Researcher: The target is the UPF0102 protein H9862_00275 from Akkermansia: MHRWRCPWSSEETPDRRRLGRYGELVAASWLRARGMKVLRRNFRWGRSGELDLVCRDGDTLVFVEVKSLSTERFGAPSQHVDVRKRRMLRCGAVKWMSLLGWRVSFRFDVVEVTLAGGKRPQVTYCPHAFSLREGDVSRSSEPR

The starting design is a 71-residue minibinder: QEEPYTPRRIYQLVEASALAAEAGRDPERFLALVRARPDLGITRAEARRMLRVFAPEVSDEEIERLLDEFM

Predicted complex (target, then binder):
């Protein structure tokens, strides 16, 4: 998979949607090479709870956020997922866990993919990037 | 204590959850999709749980009627 080249030229700037799609394909291939099974891509419950990748690592369900960057990097990779994005990921994960009856171990991972036109992708992997907050699951079966 | 899901069971339930998304909140469409996939081994209790998660506006009575028809 690392032999892939970005499907746009070095003079072309991809729109954000195209960048995100290619970054997700790269991330999925990279995670598979590390022994994960990619179960779903771009899974969404209506307008909220979108998840980039849903994977399995052994008996653990892994919710993966993919960060796609179109520029060359200086310094250390970003490890942060902003607060609003984490909230959305947690919402999506809670829906998945509710469908599964909460009988599966799970975690959140982040994969950062840097995509410069005409170059091979660069991947930075952050396993266990964050967790659910208190209260996210306390009464998942009990609405008001 | 309930037993953890096997990797195979995780696959089956994740696939069934994707059928729920495909059904677009339509419980009849969801159950038809599940019925077409007996390899997933979705139980009545699991189908009920999934319907309550993705189609919460459907009454319990209608859910049971649909389950009787499809499962």
């Amino acid at each position: 998979m690392h032999r892939w080249r970005c499907p746009w030229s070095s003079e072309e700037t991809p729109d954000r949607r195209r960048l995100g799609r290619y970054g997700e394909l790269v991330a999925a291939s990279w995670l598979r090479a590390r022994g994960m099974k990619v179960l779903r891509r771009n899974f969404r419950w209506g307008r909220s709870g979108e998840l980039d990748l849903v994977c399995r690592d052994g008996d653990t369900l892994v919710f993966v956020e993919v960060k796609s960057l179109s520029t060359e990097r200086f310094g250390a990779p970003s490890q942060h997922v902003d607060v609003r994005k984490r909230r959305m990921l947690r919402c999506g994960a809670v829906k998945w866990m509710s469908l599964l009856g909460w009988r599966v171990s799970f975690r959140f991972d982040v994969v950062e993919v840097t995509l410069a036109g005409g170059k091979r992708p660069q991947v930075t992997y952050c396993p266990h990037a964050f967790s659910l907050r208190e209260g996210d699951v306390s009464r998942s079966s009990e609405p008001r | 204590q309930e037993e953890p899901y096997t990797p195979r069971r995780i696959y089956q339930l994740v696939e069934a959850s994707a059928l729920a998304a495909e059904a677009g909140r339509d419980p009849e469409r969801f159950l038809a999709l599940v019925r077409a996939r007996p390899d997933l081994g979705i139980t009545r209790a699991e189908a009920r749980r999934m319907l309550r998660v993705f189609a919460p506006e459907v009454s319990d009575e209608e859910i049971e009627r649909l389950l009787d028809e499809f499962m």

How does it sit on the target?

Modeller: Binder helix 1 lies across the target's L39, R40, F43, R56, W96 and L100. Helix 3 meets the target's W45 and the stretch from S98 to G101, while the binder's N-terminal loop runs alongside target R103 and V104. These structures and every outcome come from computation, and none has been confirmed by experiment.

Researcher: Could you say whether R49K, in helix 3, is a favourable change for binding?

Modeller: No, it is predicted to be strongly unfavourable. Binder R49 hydrogen-bonds to the backbone of target L99 and rests against G101. With lysine, the mutant has no reliable placement on the target. The charge is the same, so arginine's reach and its flat, hydrogen-bonding tip probably matter.

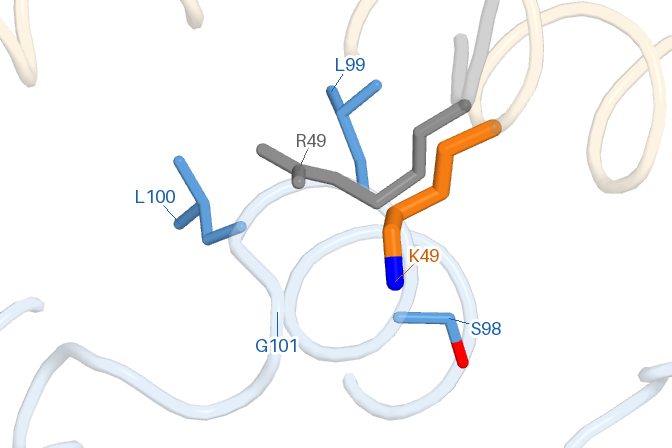
R49K near target S98, L99, L100 and G101, with the old side chain gray, the new one orange and target residues blue. Throughout, dashed lines are the polar contacts of just the one model drawn; the text goes by what most predictions agree on, which may be fewer bonds.

Researcher: Is L13E, in helix 1, likely to make the binder stickier?

Modeller: No, likely far less sticky. Binder L13 packs against target L100, and the glutamate mutant finds no dependable binding position. A charged group beside that leucine would give up water without gaining a polar partner, which may explain the loss.

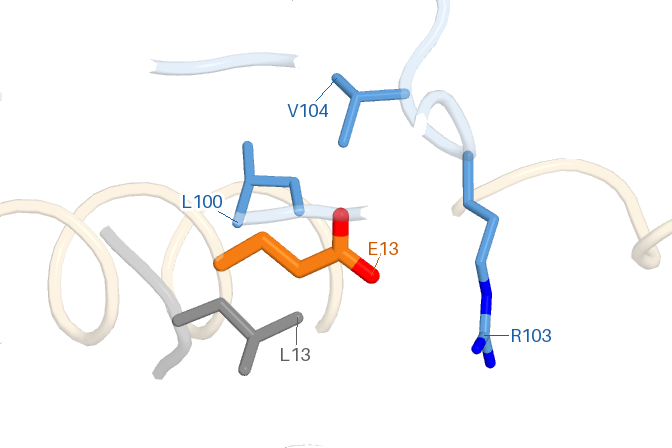
L13E beside target L100, R103 and V104.

Researcher: What's the verdict on E3Q and A20M together?

Modeller: Unfavourable, with weaker predicted binding. Binder E3 hydrogen-bonds through its backbone to target R103, and A20 in helix 1 only grazes target W45. The mutant's placement is uncertain. Losing a negative charge near R103 or adding bulk near W45 could be responsible, but the replacements can't be separated.

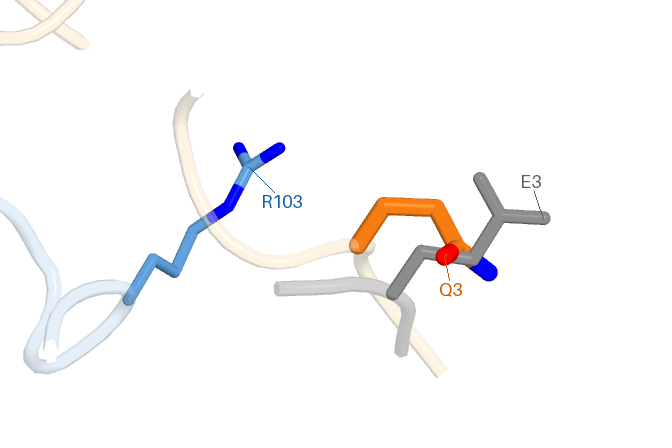
E3Q beside target R103.

Researcher: Would A21F, in helix 1, favour binding?

Modeller: It is predicted to be about neutral. Binder A21 sits against target F43, whereas the phenylalanine only brushes target R44 and W45. The ring seems to be accommodated without finding a snug site, so the working design keeps alanine.

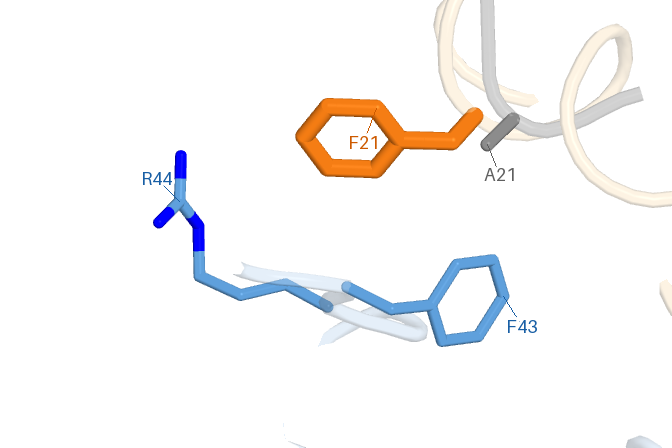
A21F near target F43 and R44.

Researcher: Should P7Y, also in helix 1, give a stickier binder?

Modeller: No, likely less sticky. Binder P7 lies against target R56, and with tyrosine the complex can't be modelled with confidence. Proline is compact and often suits the beginning of a helix, so the replacement may disturb both the local backbone and the fit.

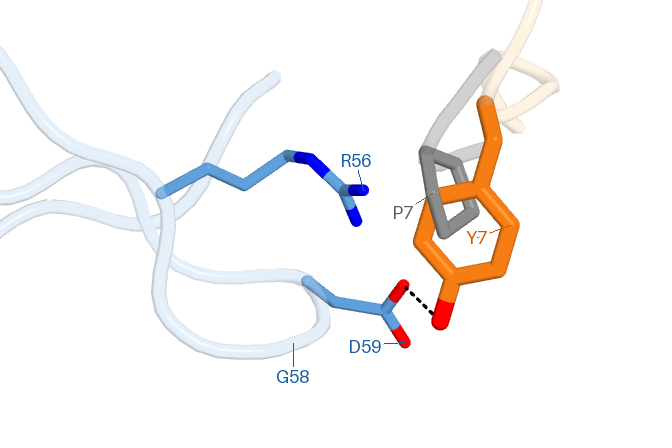
P7Y near target R56, G58 and D59.

Researcher: And the verdict on F54Y, in helix 3?

Modeller: Unfavourable: modelled binding weakens. Binder F54 packs against target W45, and the mutant has no trustworthy docked arrangement. Tyrosine adds only a hydroxyl, so perhaps this aromatic contact lacks room or a hydrogen-bonding partner for it.

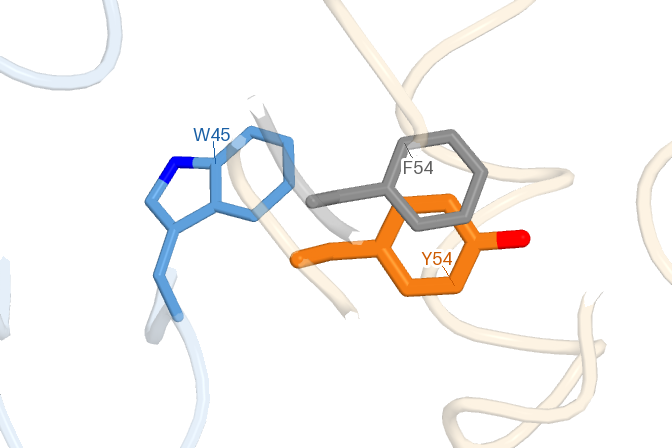
F54Y beside target W45.

Researcher: Is the combination of E2D and I10E favourable?

Modeller: No, it is predicted to be very unfavourable. Binder E2 forms a salt bridge with target R103, while I10 in helix 1 packs against target R56, D59 and V104. Where the mutant would sit is unclear. Aspartate shortens the reach to R103, and glutamate puts charge into a packed site near D59. Either or both could do the damage.

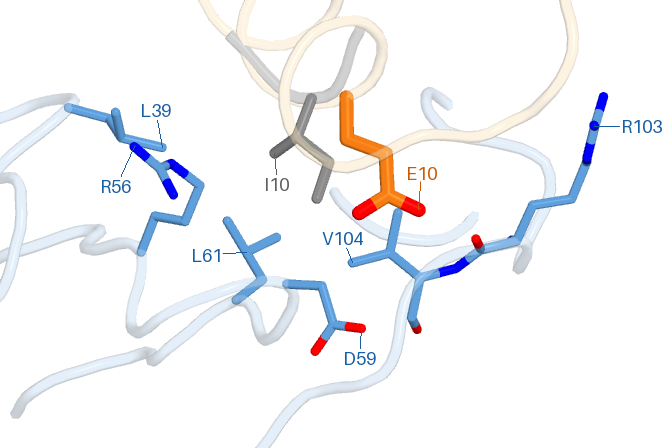
I10E, laid onto the earlier design's pose, among target L39, R56, D59, L61, R103 and V104.

Researcher: Is V14Y, in helix 1, likely to improve the grip?

Modeller: No, the expected grip is weaker. Binder V14 nestles against target L39 and W96, and the tyrosine mutant doesn't settle into a convincing complex. The ring is plausibly too large for that space.

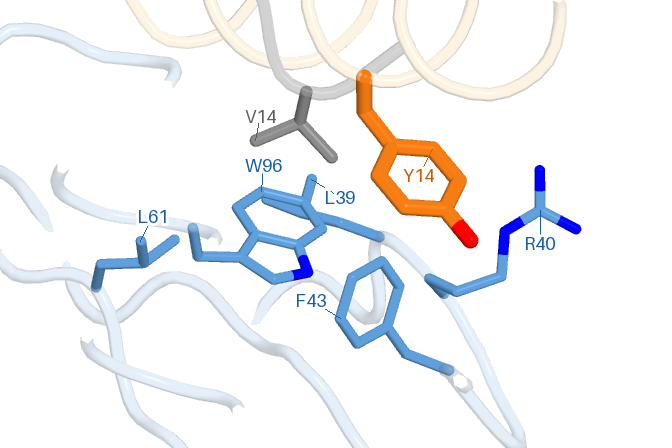
V14Y among target L39, R40, F43, L61 and W96.

Researcher: What's the verdict on A32R with E61A?

Modeller: Favourable: predicted binding improves. Binder positions 32, in helix 2, and 61, in helix 4, make no steady contact with the target before or after. Binder A21 gains packing against target W45, but the contacts don't really explain the improvement, and neither replacement can be credited alone. Both enter the working design.

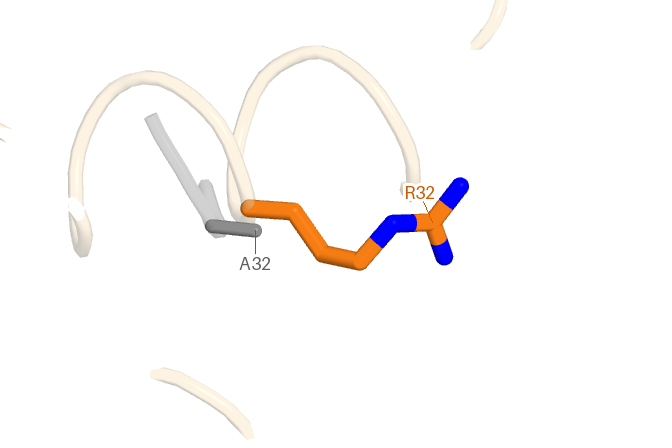
A32R, with no target residue close enough to be drawn.

Researcher: Could you say whether A18Y, in helix 1, helps binding?

Modeller: No, it is predicted to be unfavourable. In the working design, A18 touches target R40 and F43, and tyrosine touches the same residues. Elsewhere, binder Y5 loses its hydrogen bond to the backbone of target L100, binder I10 leaves target D59, and binder S17 leaves target L99. The extra bulk may shift the helix.

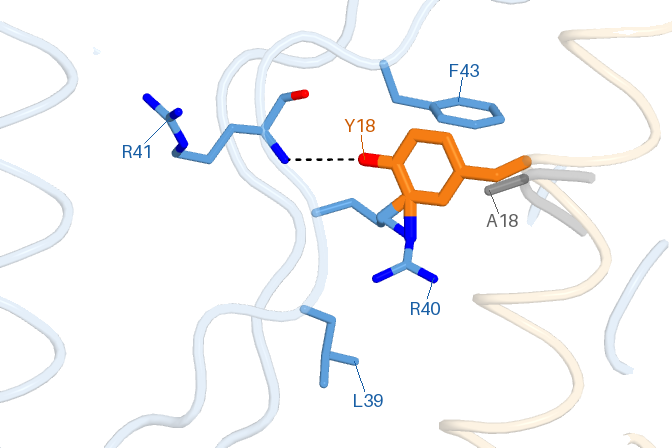
A18Y near target L39, R40, R41 and F43.

Researcher: Is V14A likely to make it stickier?

Modeller: No, likely less sticky. Alanine keeps valine's contacts with target L39 and W96 and adds a backbone hydrogen bond to target R40. Binder V53 also gains target W45. However, binder Y5 loses its bond to target L100, and binder S17 and A21 lose target L99 and W45 respectively. In this design, a smaller side chain apparently seats the helix less well.

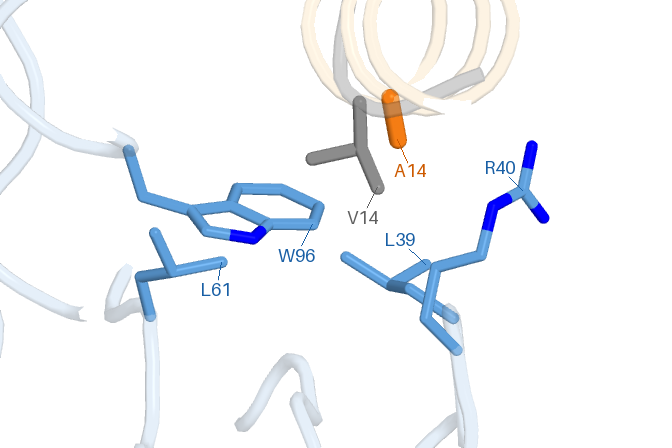
V14A among target L39, R40, L61 and W96.

Researcher: What's the verdict on Y11D, in helix 1?

Modeller: Strongly favourable, with much better predicted binding. Binder Y11 hardly reaches target L39. Aspartate packs against target K37, L39 and R56 and forms salt bridges with K37 and R56, so it seems to supply the charge this basic patch suits.

The gain comes despite binder E15 losing its salt bridge to target R40, binder Y5 losing its bond to target L100, and binder R49 coming near the like-charged target R103. D11 joins the working design.

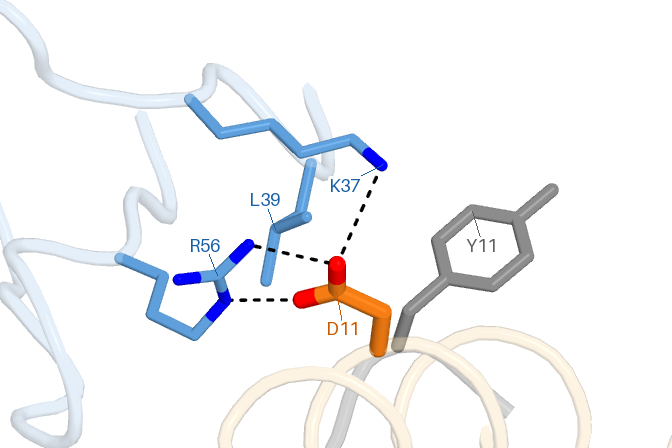
Y11D beside target K37, L39 and R56.

Researcher: Is S17I, in the same helix, a favourable change?

Modeller: Yes, it is predicted to be favourable. Binder S17 touches target W96 and L99. Isoleucine keeps those and extends to target F43, W45 and L100, while binder A20 and F54 both gain packing against W45. A branched, nonpolar side chain probably fills this hydrophobic patch better than a small, polar one. The working design takes I17.

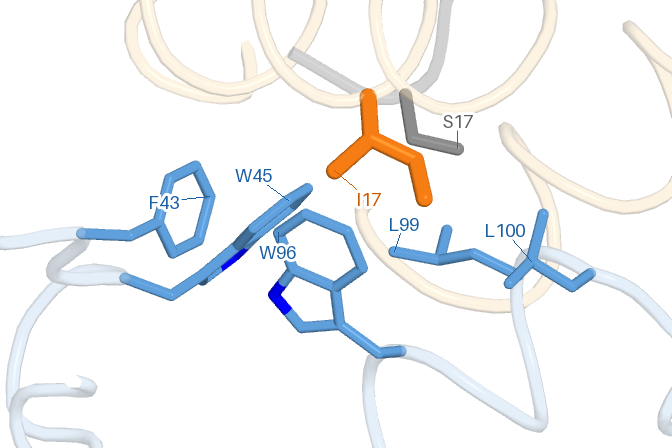
S17I among target F43, W45, W96, L99 and L100.

Researcher: Would P4D, in the N-terminal loop, make the binder stickier?

Modeller: No, likely about unchanged. Binder P4 skims target R103, and aspartate packs against it without forming a salt bridge. Merely placing an acid near an arginine seems insufficient, and proline stays.

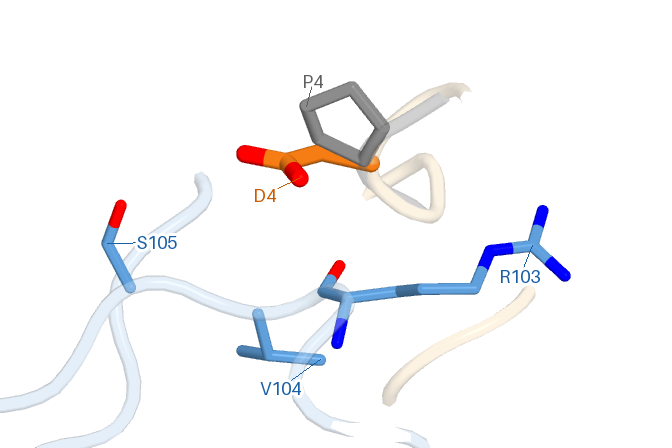
P4D near target R103, V104 and S105.

Researcher: What about the verdict on D11E?

Modeller: Neutral, with predicted binding much the same. Glutamate preserves the salt bridges to target K37 and R56 and also touches target L39, which aspartate no longer does in the working design. Binder V14 loses its contact with target R40. Charge appears to matter more than length at position 11, and D11 is kept.

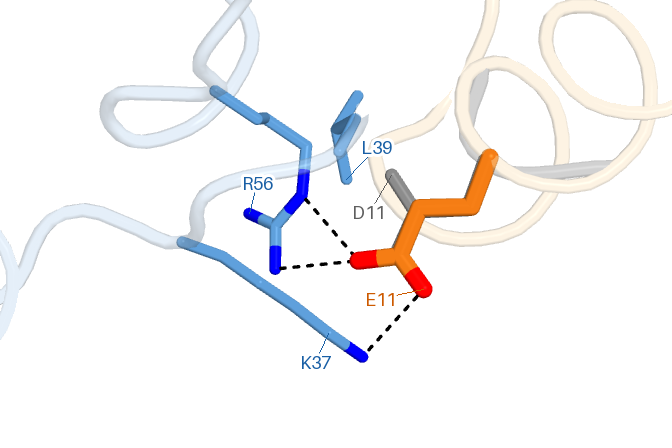
D11E beside target K37, L39 and R56.

Researcher: Could you say whether V14I favours binding?

Modeller: No, it is predicted to be unfavourable. Binder V14 packs against target L39, R40 and W96, and isoleucine adds target L61 and L100. But binder I17 loses target F43, and binder A20 loses target W45. Even a little extra bulk may push the helix off its neighbouring contacts.

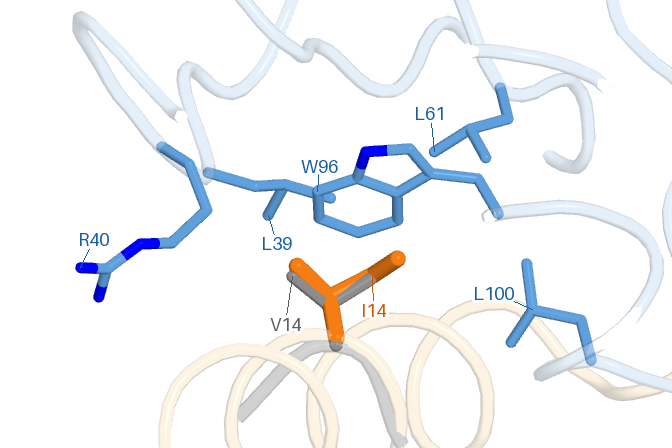
V14I among target L39, R40, L61, W96 and L100.

Researcher: Are E2N and V14A together likely to make it stickier?

Modeller: No, likely little changed. Asparagine still touches target R103 but lacks the salt bridge of binder E2. Alanine retains target L39 and W96 and gives up R40. Binder Y5 gains target L100, while binder I17 loses target W45.

V14A alone was unfavourable in an earlier design. D11 and I17 may now cushion it, or E2N may offset it, and this mutant can't distinguish those explanations. Neither replacement is carried forward.

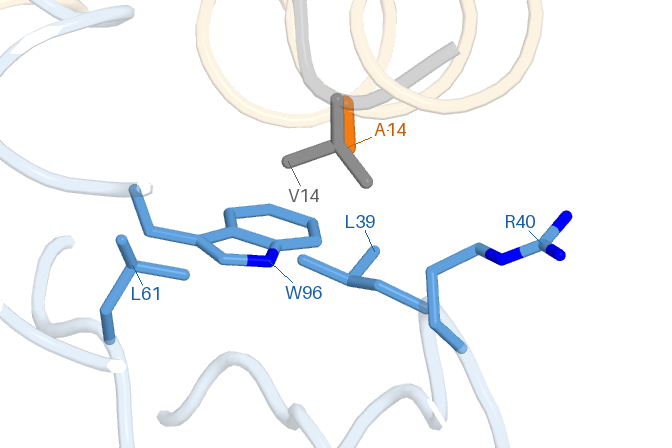
V14A near target L39, R40, L61 and W96.

Researcher: Which design comes out best overall?

Modeller: The one carrying Y11D, S17I, A32R and E61A. Its interface is confidently modelled, and it is predicted to bind far better than the starting design.

Its sequence is: QEEPYTPRRIDQLVEAIALAAEAGRDPERFLRLVRARPDLGITRAEARRMLRVFAPEVSDAEIERLLDEFM

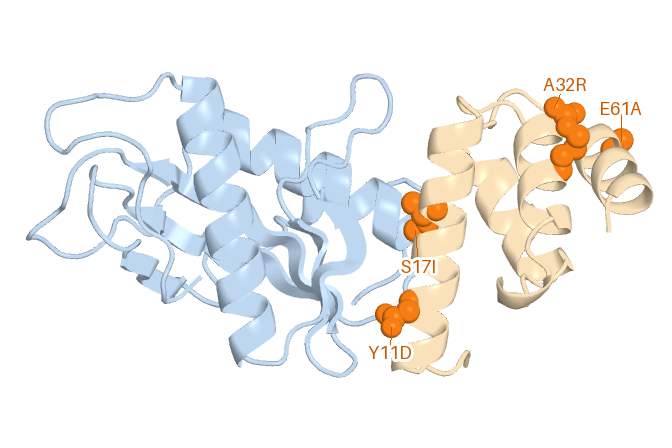
The whole final complex, with the target pale blue, the binder pale orange and side chains that differ from the start as orange spheres.

Researcher: So what does this target want from a binder?

Modeller: The predictions favour acidic and nonpolar side chains side by side on helix 1. Binder position 11 suits aspartate or glutamate, paired with target K37 and R56. Position 17 suits isoleucine, set among target F43, W45, W96, L99 and L100. Between them, the predictions favour leucine at 13 against target L100 and valine at 14 against target L39 and W96. Larger residues at 14 fare worse, and alanine is tolerated only in a later combination.

On helix 3, they favour arginine at 49 for the backbone of target L99, and phenylalanine at 54 for target W45. Binder I10 and the loop's backbone bonds to target R103 persist in the best design, though their contributions aren't isolated. Positions 4 and 21 tolerate the replacements tried, and R32 and A61 help as a pair for reasons that remain unclear.

The predictions argue against glutamate at 13, lysine at 49, and tyrosine at 7, 14, 18 or 54. They favour charge where the target offers an opposite charge within reach, and added bulk only where it fits without displacing neighbouring contacts.